# Side chains and strand pairing in a minibinder for an SDR oxidoreductase

The target is an SDR family NAD(P)-dependent oxidoreductase from a Gammaproteobacteria bacterium, possibly only one domain of it.

Target sequence: MPKSEKPVAIVTGGSRGVGEATAKLLASKGWNVTITCTSTIEDANKVVEDCKKLGVEGLAIKADVSDDKACRETIEETFLNGVE

Starting minibinder, 94 residues: SPPPPINMIHINILQDEDDIPDEIKQLMAEAIVEAAEVGAKKMRYMDLDEVAKETAELAVKLLEERGIKARPEKARRISKELPAIEITLSLRVQ

Predicted starting complex, target first:
């Protein structure tokens, strides 16, 4: 499903913990997801693959979203890569 | 002509605790996702700053109903050009 009418969620810390649970639940409900992480992207990529197995699009981005600029860049990258 | 954009919700979860049981992580996710689904519907017809605020407040309410302490740290429209909101929640297991 390359484009979805469901909204896209960007979940910080989605590579583990509560963020991972949130991203996977969103994916199970048909949301496309972007996962951010601050360290290695490998864990984020694993969560993205799990989300894709649920039938949605996913993207992993290494970003520190405590910074407003990084948040805006993450949104723009998600828009360009995942939801058009 | 239909509006083209896909609504985006950026969910920042501030939670430092390790070793949260899987059951509790699921309860947290359920509250957050329920609020996000309500917010996404409202994004189609409400002011986006208002939607962000209402979405964060609903998430906090649903989290607290589940025994999870939460605060809405940020809630705002994040882009002038894209239909995108950001909510930032701090969570604590009591």
């Amino acid at each position: 499903m390359p484009k979805s009418e469901k909204p896209v969620a960007i979940v910080t810390g989605g590579s583990r913990g509560v963020g991972e649970a949130t991203a996977k639940l969103l994916a199970s409900k048909g949301w496309n997801v972007t996962i951010t992480c601050t360290s290695t992207i490998e864990d984020a990529n694993k969560v993205v693959e799990d989300c894709k197995k649920l039938g949605v699009e996913g993207l992993a981005i290494k970003a520190d979203v405590s910074d407003d600029k990084a948040c805006r860049e993450t949104i723009e990258e998600t828009f360009l890569n995942g939801v058009e | 002509s239909p509006p083209p954009p896909i609504n985006m919700i950026h969910i920042n979860i501030l939670q430092d605790e390790d070793d949260i049981p899987d059951e509790i992580k699921q309860l947290m996710a359920e509250a957050i996702v329920e609020a996000a689904e309500v917010g996404a519907k409202k994004m189609r017809y409400m002011d986006l700053d208002e939607v962000a605020k209402e979405t964060a407040e609903l998430a906090v309410k649903l989290l607290e109903e589940r025994g999870i302490k939460a605060r809405p740290e940020k809630a705002r429209r994040i882009s002038k050009e894209l239909p995108a909101i950001e909510i930032t929640l701090s969570l604590r297991v009591q």

All structures and binding effects here are computational predictions, with no experimental measurements behind them.

At the site, the binder's first strand pairs through backbone hydrogen bonds with target V8, I10 and T12. The binder's first helix lies along target V18 to K29 and reaches target W31. Its later strands and loops meet another helix, spanning target D68 to F79. Below, target residues are always labelled as such, and all others belong to the binder. Each design is compared with the parent sequence, meaning the best so far.

## The target's helices and nearby loops

The first design combines D18E and V33T, and its predicted binding is on par with the parent sequence. In a loop, E18 loses the salt bridge that D18 makes with target R16, although the charge is unchanged. On the helix, T33 has the branched shape of valine and still rests against target L25, L26 and K29. Neither replacement is kept.

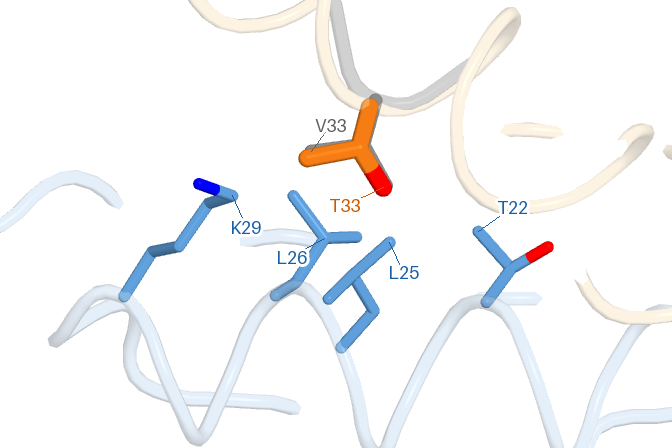
V33T beside target T22, L25, L26 and K29, with the old side chain gray, the new one orange and target residues blue. Here and below, any dashes link polar atoms that lie close in one sampled model; a bond that most other predictions lack is treated as absent in the text.

With R76K and L82A, the complex is predicted to form about as readily. K76, on the second strand, keeps the salt bridge to target D68 while avoiding arginine's close approach to the like charge of target R72. In the following loop, A82 still reaches target F79, though K25 loses contact with target V18. The parent sequence stays.

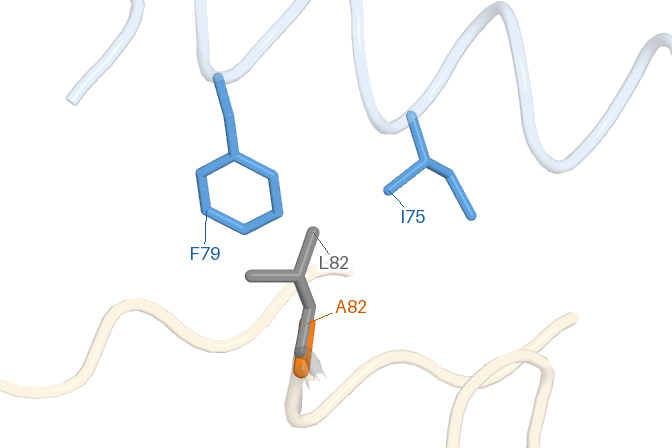
L82A with target I75 and F79.

With E37R and A84L applied, modelled binding is maintained. Helix position 37 lies against target W31 with either charge, which suggests that the side chain's carbon stem supplies the contact. On the third strand, L84 gives up alanine's contact with target I75 and only grazes target I10 and R72, so extra bulk brings no closer fit. Both are set aside.

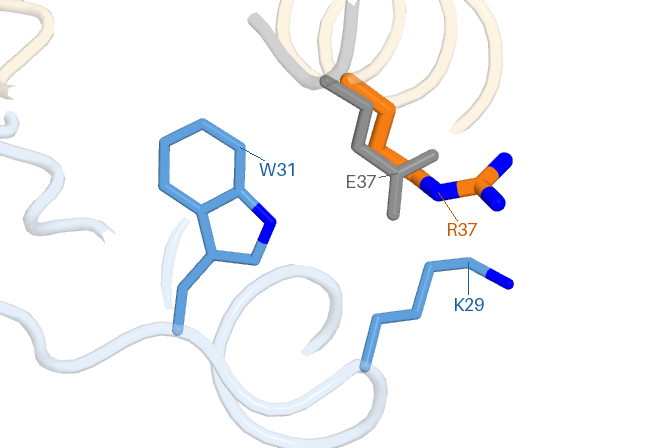
E37R with target K29 and W31.

E37Q and K74R are expected to leave the binder level with the parent sequence. Q37 still leans on target W31, while R74, on the second strand, loses lysine's salt bridge to target D68. That bridge appears dispensable here, and neither replacement is retained.

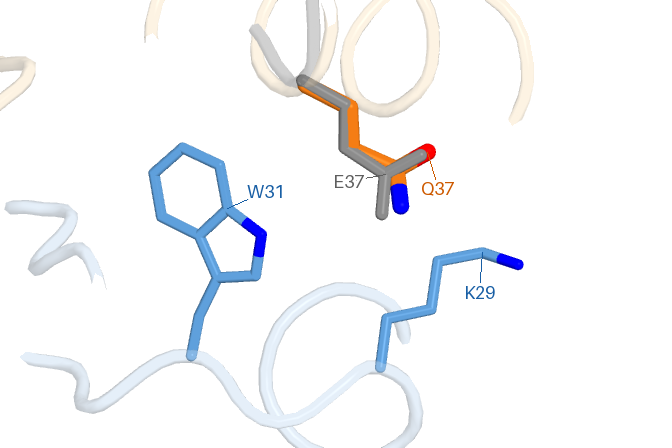
E37Q with target K29 and W31.

After I20L and A29S, the modelled complex forms as readily as before. Loop position 20 only brushes target V18 with either side chain. On the helix, serine is small enough to sit against target A21 and T22 as alanine does. The parent sequence is unchanged.

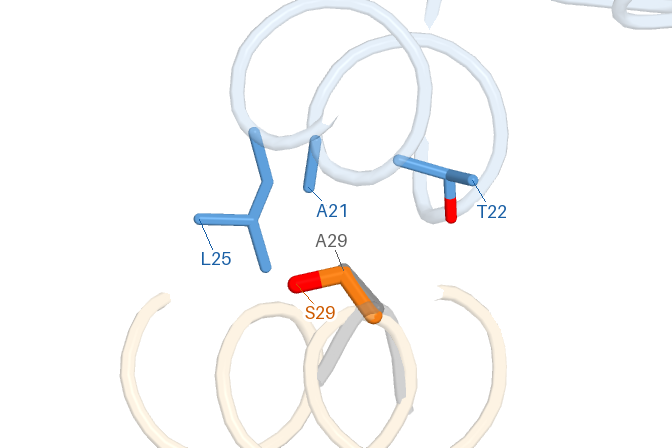
A29S with target A21, T22 and L25.

With K74G and L82W, predicted binding is maintained. Glycine removes the salt bridge from position 74 to target D68. The broad ring of W82 covers target I75 as well as F79, but A84 loses its own contact with target I75, so the ring may merely redistribute the packing. Neither is carried forward.

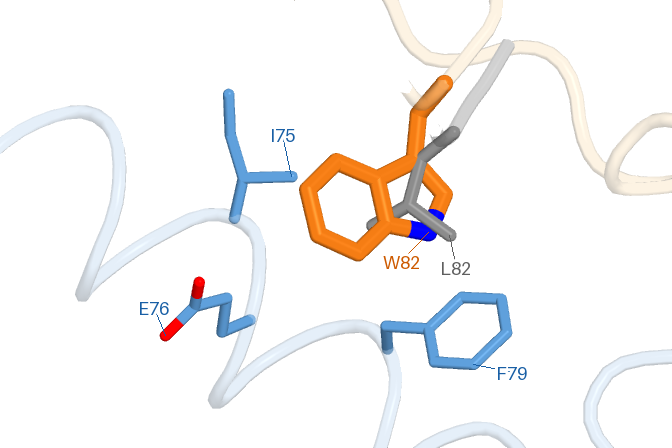
L82W with target I75, E76 and F79.

E30W and I78Y give a design computed to be on par with the parent sequence. E30 rests on target L25, which W30 hardly reaches. In the loop, Y78 trades isoleucine's contact with target I75 for glancing ones with target I10 and R72. Contacts along the first strand rearrange, perhaps compensating, and both replacements are dropped.

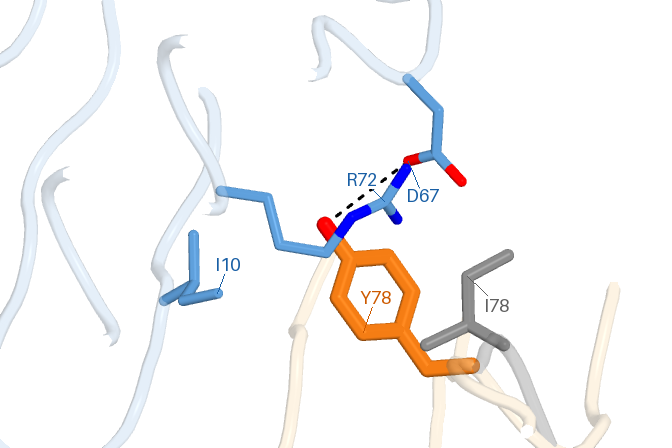
I78Y with target I10, D67 and R72, the old binder laid onto the new pose.

## The binder's first strand

With I6V and I32V, the complex is expected to form as readily. On the strand, V6 keeps target V8 and exchanges target V83 for target E5. Helix position 32 is marginal before and after, skimming target T22. Trimming these side chains seems tolerated, and the parent sequence stays.

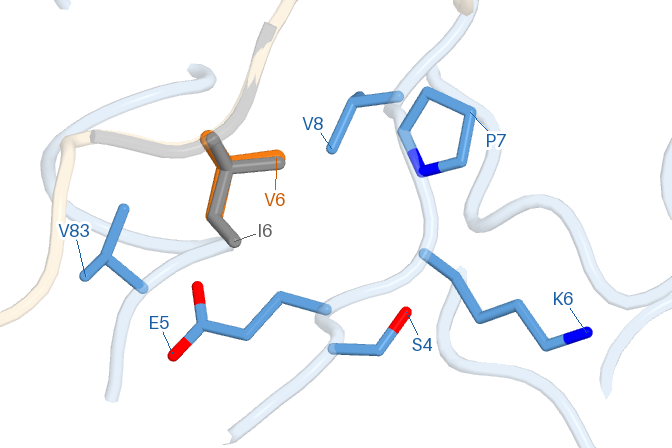
I6V with target E5, V8 and V83 among its neighbours.

With S1N and H10D applied, predicted binding is enhanced. Position 1 makes no lasting contact in either form. H10 lies against target I10, V65 and C71, whereas the shorter D10 sits against target T12 and hydrogen bonds to it. The pose shifts: N7 gains a backbone hydrogen bond to target I10, I6 meets that same residue, and P4 settles on target V8. Meanwhile I9 gives up its backbone bond to target V8 and its contact with target W31.

In effect, the strand slides along its partner. Aspartate is a good hydrogen bond acceptor and plausibly anchors this alignment, although neither replacement is tested alone. Both enter the parent sequence.

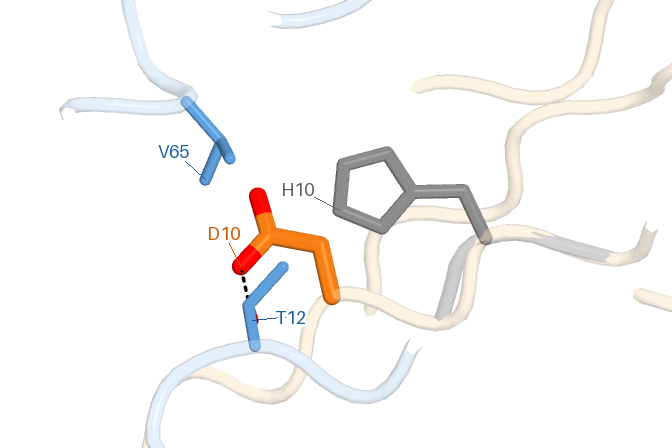
H10D with target T12 and V65, the old binder laid onto the new pose.

## Side chains around the paired strands

V33A and L82A are predicted to make the binder far inferior to the parent sequence. A33 keeps target L25 and L26 but no longer reaches target K29, and A82 leaves target F79 for a faint contact with target R72. The pose shifts, separating P4 from target V8 and breaking the backbone bond between N7 and target I10.

L82A is tolerated alongside R76K in the starting sequence, so the loss could reflect V33A, the combination, or a greater need for leucine in the new alignment. Both are rejected.

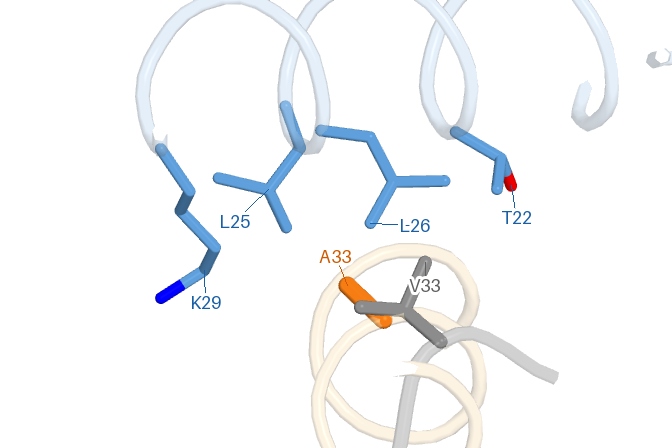
V33A with target T22, L25, L26 and K29.

With I6M and E37H, the modelled complex forms less readily. Branched I6 contacts target V8 and I10, while flexible M6 keeps only the former, and H37 scarcely meets target W31. The strand slips toward its starting alignment, with I9 again bonded to target V8 and N7 released from target I10. Looser packing at either position could be responsible, and neither replacement is kept.

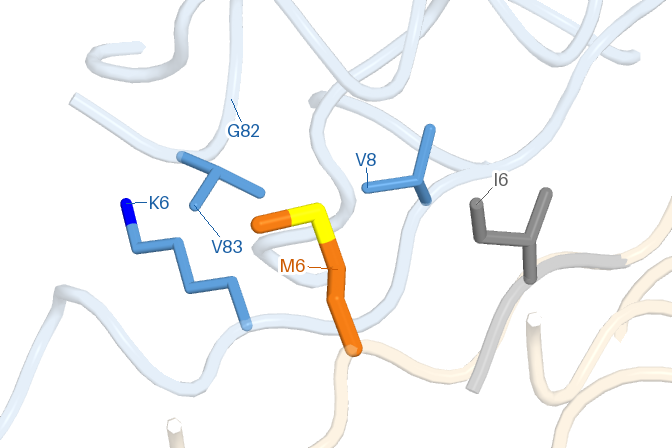
I6M with target K6, V8, G82 and V83, the old binder laid onto the new pose.

With P5D and I6Y applied, predicted binding is reduced. In the loop, P5 lightly touches target P7 and V8, whereas D5 lies against target K3. Y6 keeps target V8 but exchanges target I10 for target F79. The backbone pairing again slips back, possibly because proline's rigidity is lost or the aromatic ring fits the parent alignment poorly. The parent sequence stands.

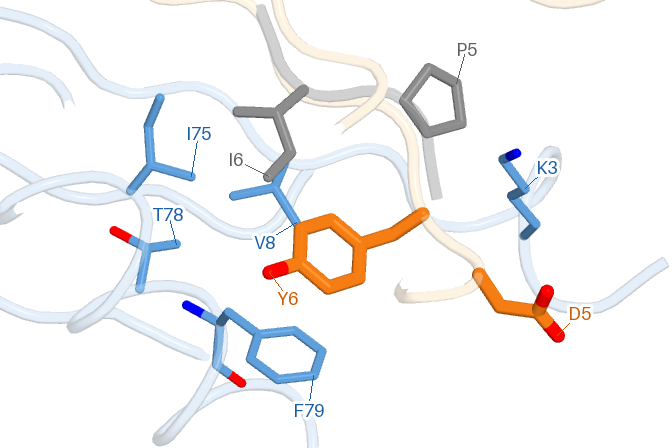
I6Y and P5D with target K3, V8, I75, T78 and F79, the old binder laid onto the new pose.

R76E and L82Y are expected to make the binder inferior to the parent sequence. Reversing the charge at position 76 removes its salt bridge to target D68, and Y82 rests on target E76 instead of target F79. Although both replacements lie outside the first strand, its pairing reverts here too, suggesting that flanking contacts help hold it in place. Both are discarded.

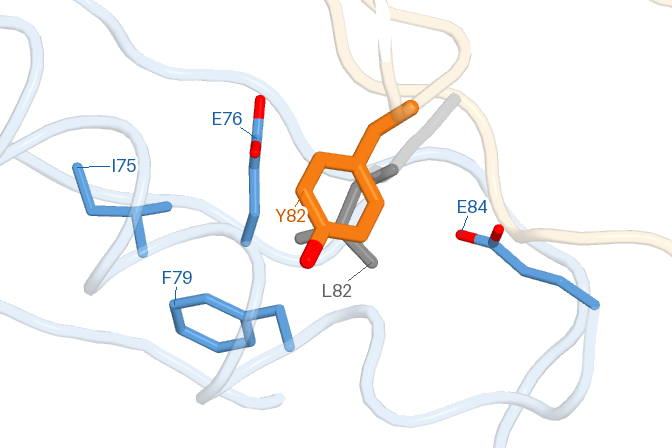
L82Y with target I75, E76, F79 and E84.

With N7I and E86Q, the complex is predicted to form more readily. I7 keeps asparagine's backbone bonds to target V8 and I10 and its contact with target W31, but offers that ring a hydrophobic side chain well suited to a strand. On the third strand, E86 sits near the like charge of target D68, while neutral Q86 just brushes target V65 and C71.

Better hydrophobic matching, relief of repulsion, or both may explain the gain, which comes despite I6 losing contact with target V8. Both replacements join the parent sequence.

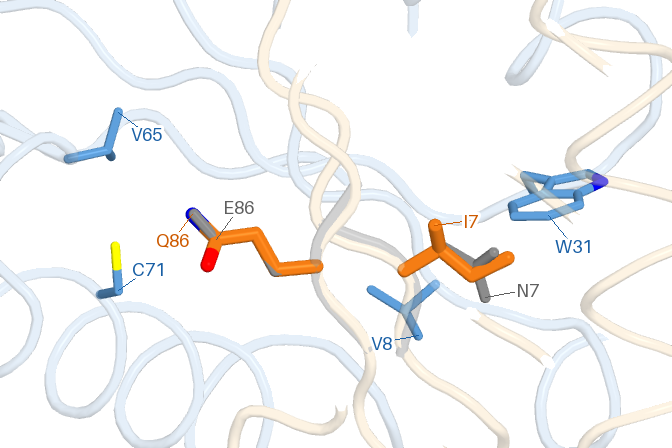
N7I and E86Q with target V8, W31, V65 and C71.

## The binder's N-terminal loop

With P5K and K69S applied, computed binding is maintained. K5 loses proline's contact with target P7 but preserves the backbone bond to target V8, and P4 gains a contact with target F79. Position 69, on the second strand, has no stable contact either way. Neither replacement is adopted.

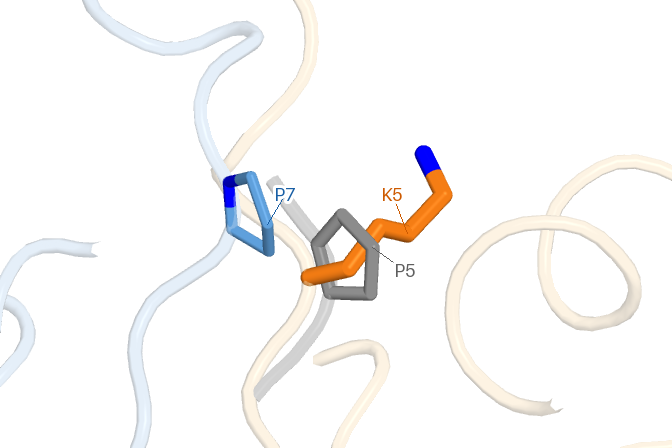
P5K with target P7.

P4D and E37D leave predicted binding on par with the parent sequence. P4 nestles against target V8 and V83, while D4 makes only glancing contacts. E37 lies against target K29 and W31, whereas the shorter D37 hydrogen bonds to that tryptophan, perhaps offsetting the lost packing. The parent sequence stays.

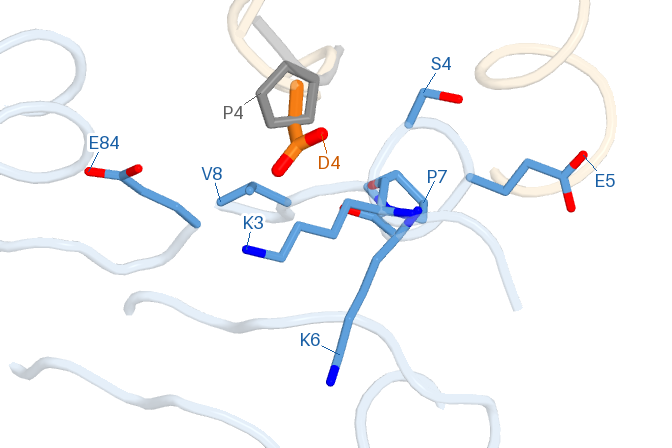
P4D with target K3 through V8 and target E84.

## The whole interface

The best design carries S1N, N7I, H10D and E86Q. It is predicted to bind far better than the starting sequence, and its interface is modelled with confidence.

Final sequence: NPPPPIIMIDINILQDEDDIPDEIKQLMAEAIVEAAEVGAKKMRYMDLDEVAKETAELAVKLLEERGIKARPEKARRISKELPAIQITLSLRVQ

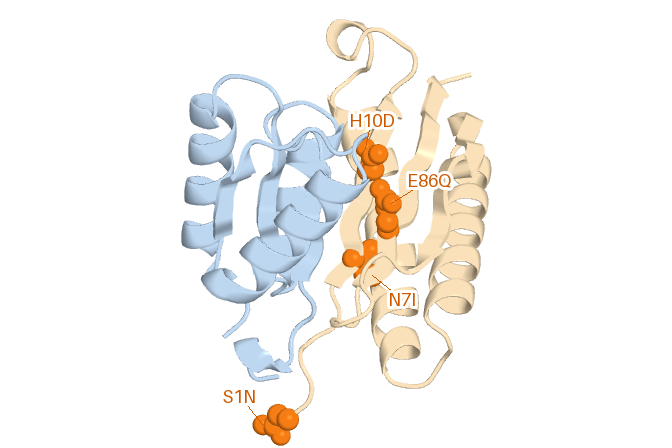
The whole final complex, with the target pale blue, the binder pale orange and side chains that differ from the start as orange spheres.

Above all, the predictions favor a particular strand alignment, with binder positions 5, 7 and 9 paired to the backbone of target V8, I10 and T12. The preferred strand has branched hydrophobic residues at 6 and 7, facing target I10 and W31, and a short hydrogen bond acceptor at 10, facing target T12. A neutral residue is favored at 86, near target D68. Because the replacements come in pairs, these individual preferences remain inferences.

Around the strand, the predictions favor keeping medium-sized hydrophobic side chains, with V33 against target L25, L26 and K29 and L82 against target F79, along with a positive charge at 76 for target D68. Position 37 accepts several side chains that stay in touch with target W31.

Added aromatic bulk brings no predicted gain in any design. The combinations to avoid are those that disturb the strand: shrinking 33 and 82 together, I6M with E37H, P5D with I6Y, and R76E with L82Y. Every design with weaker predicted binding loses both the contact of P4 with target V8 and the backbone bond from position 7 to target I10, so a replacement anywhere in the binder is worth checking for its effect on that pairing.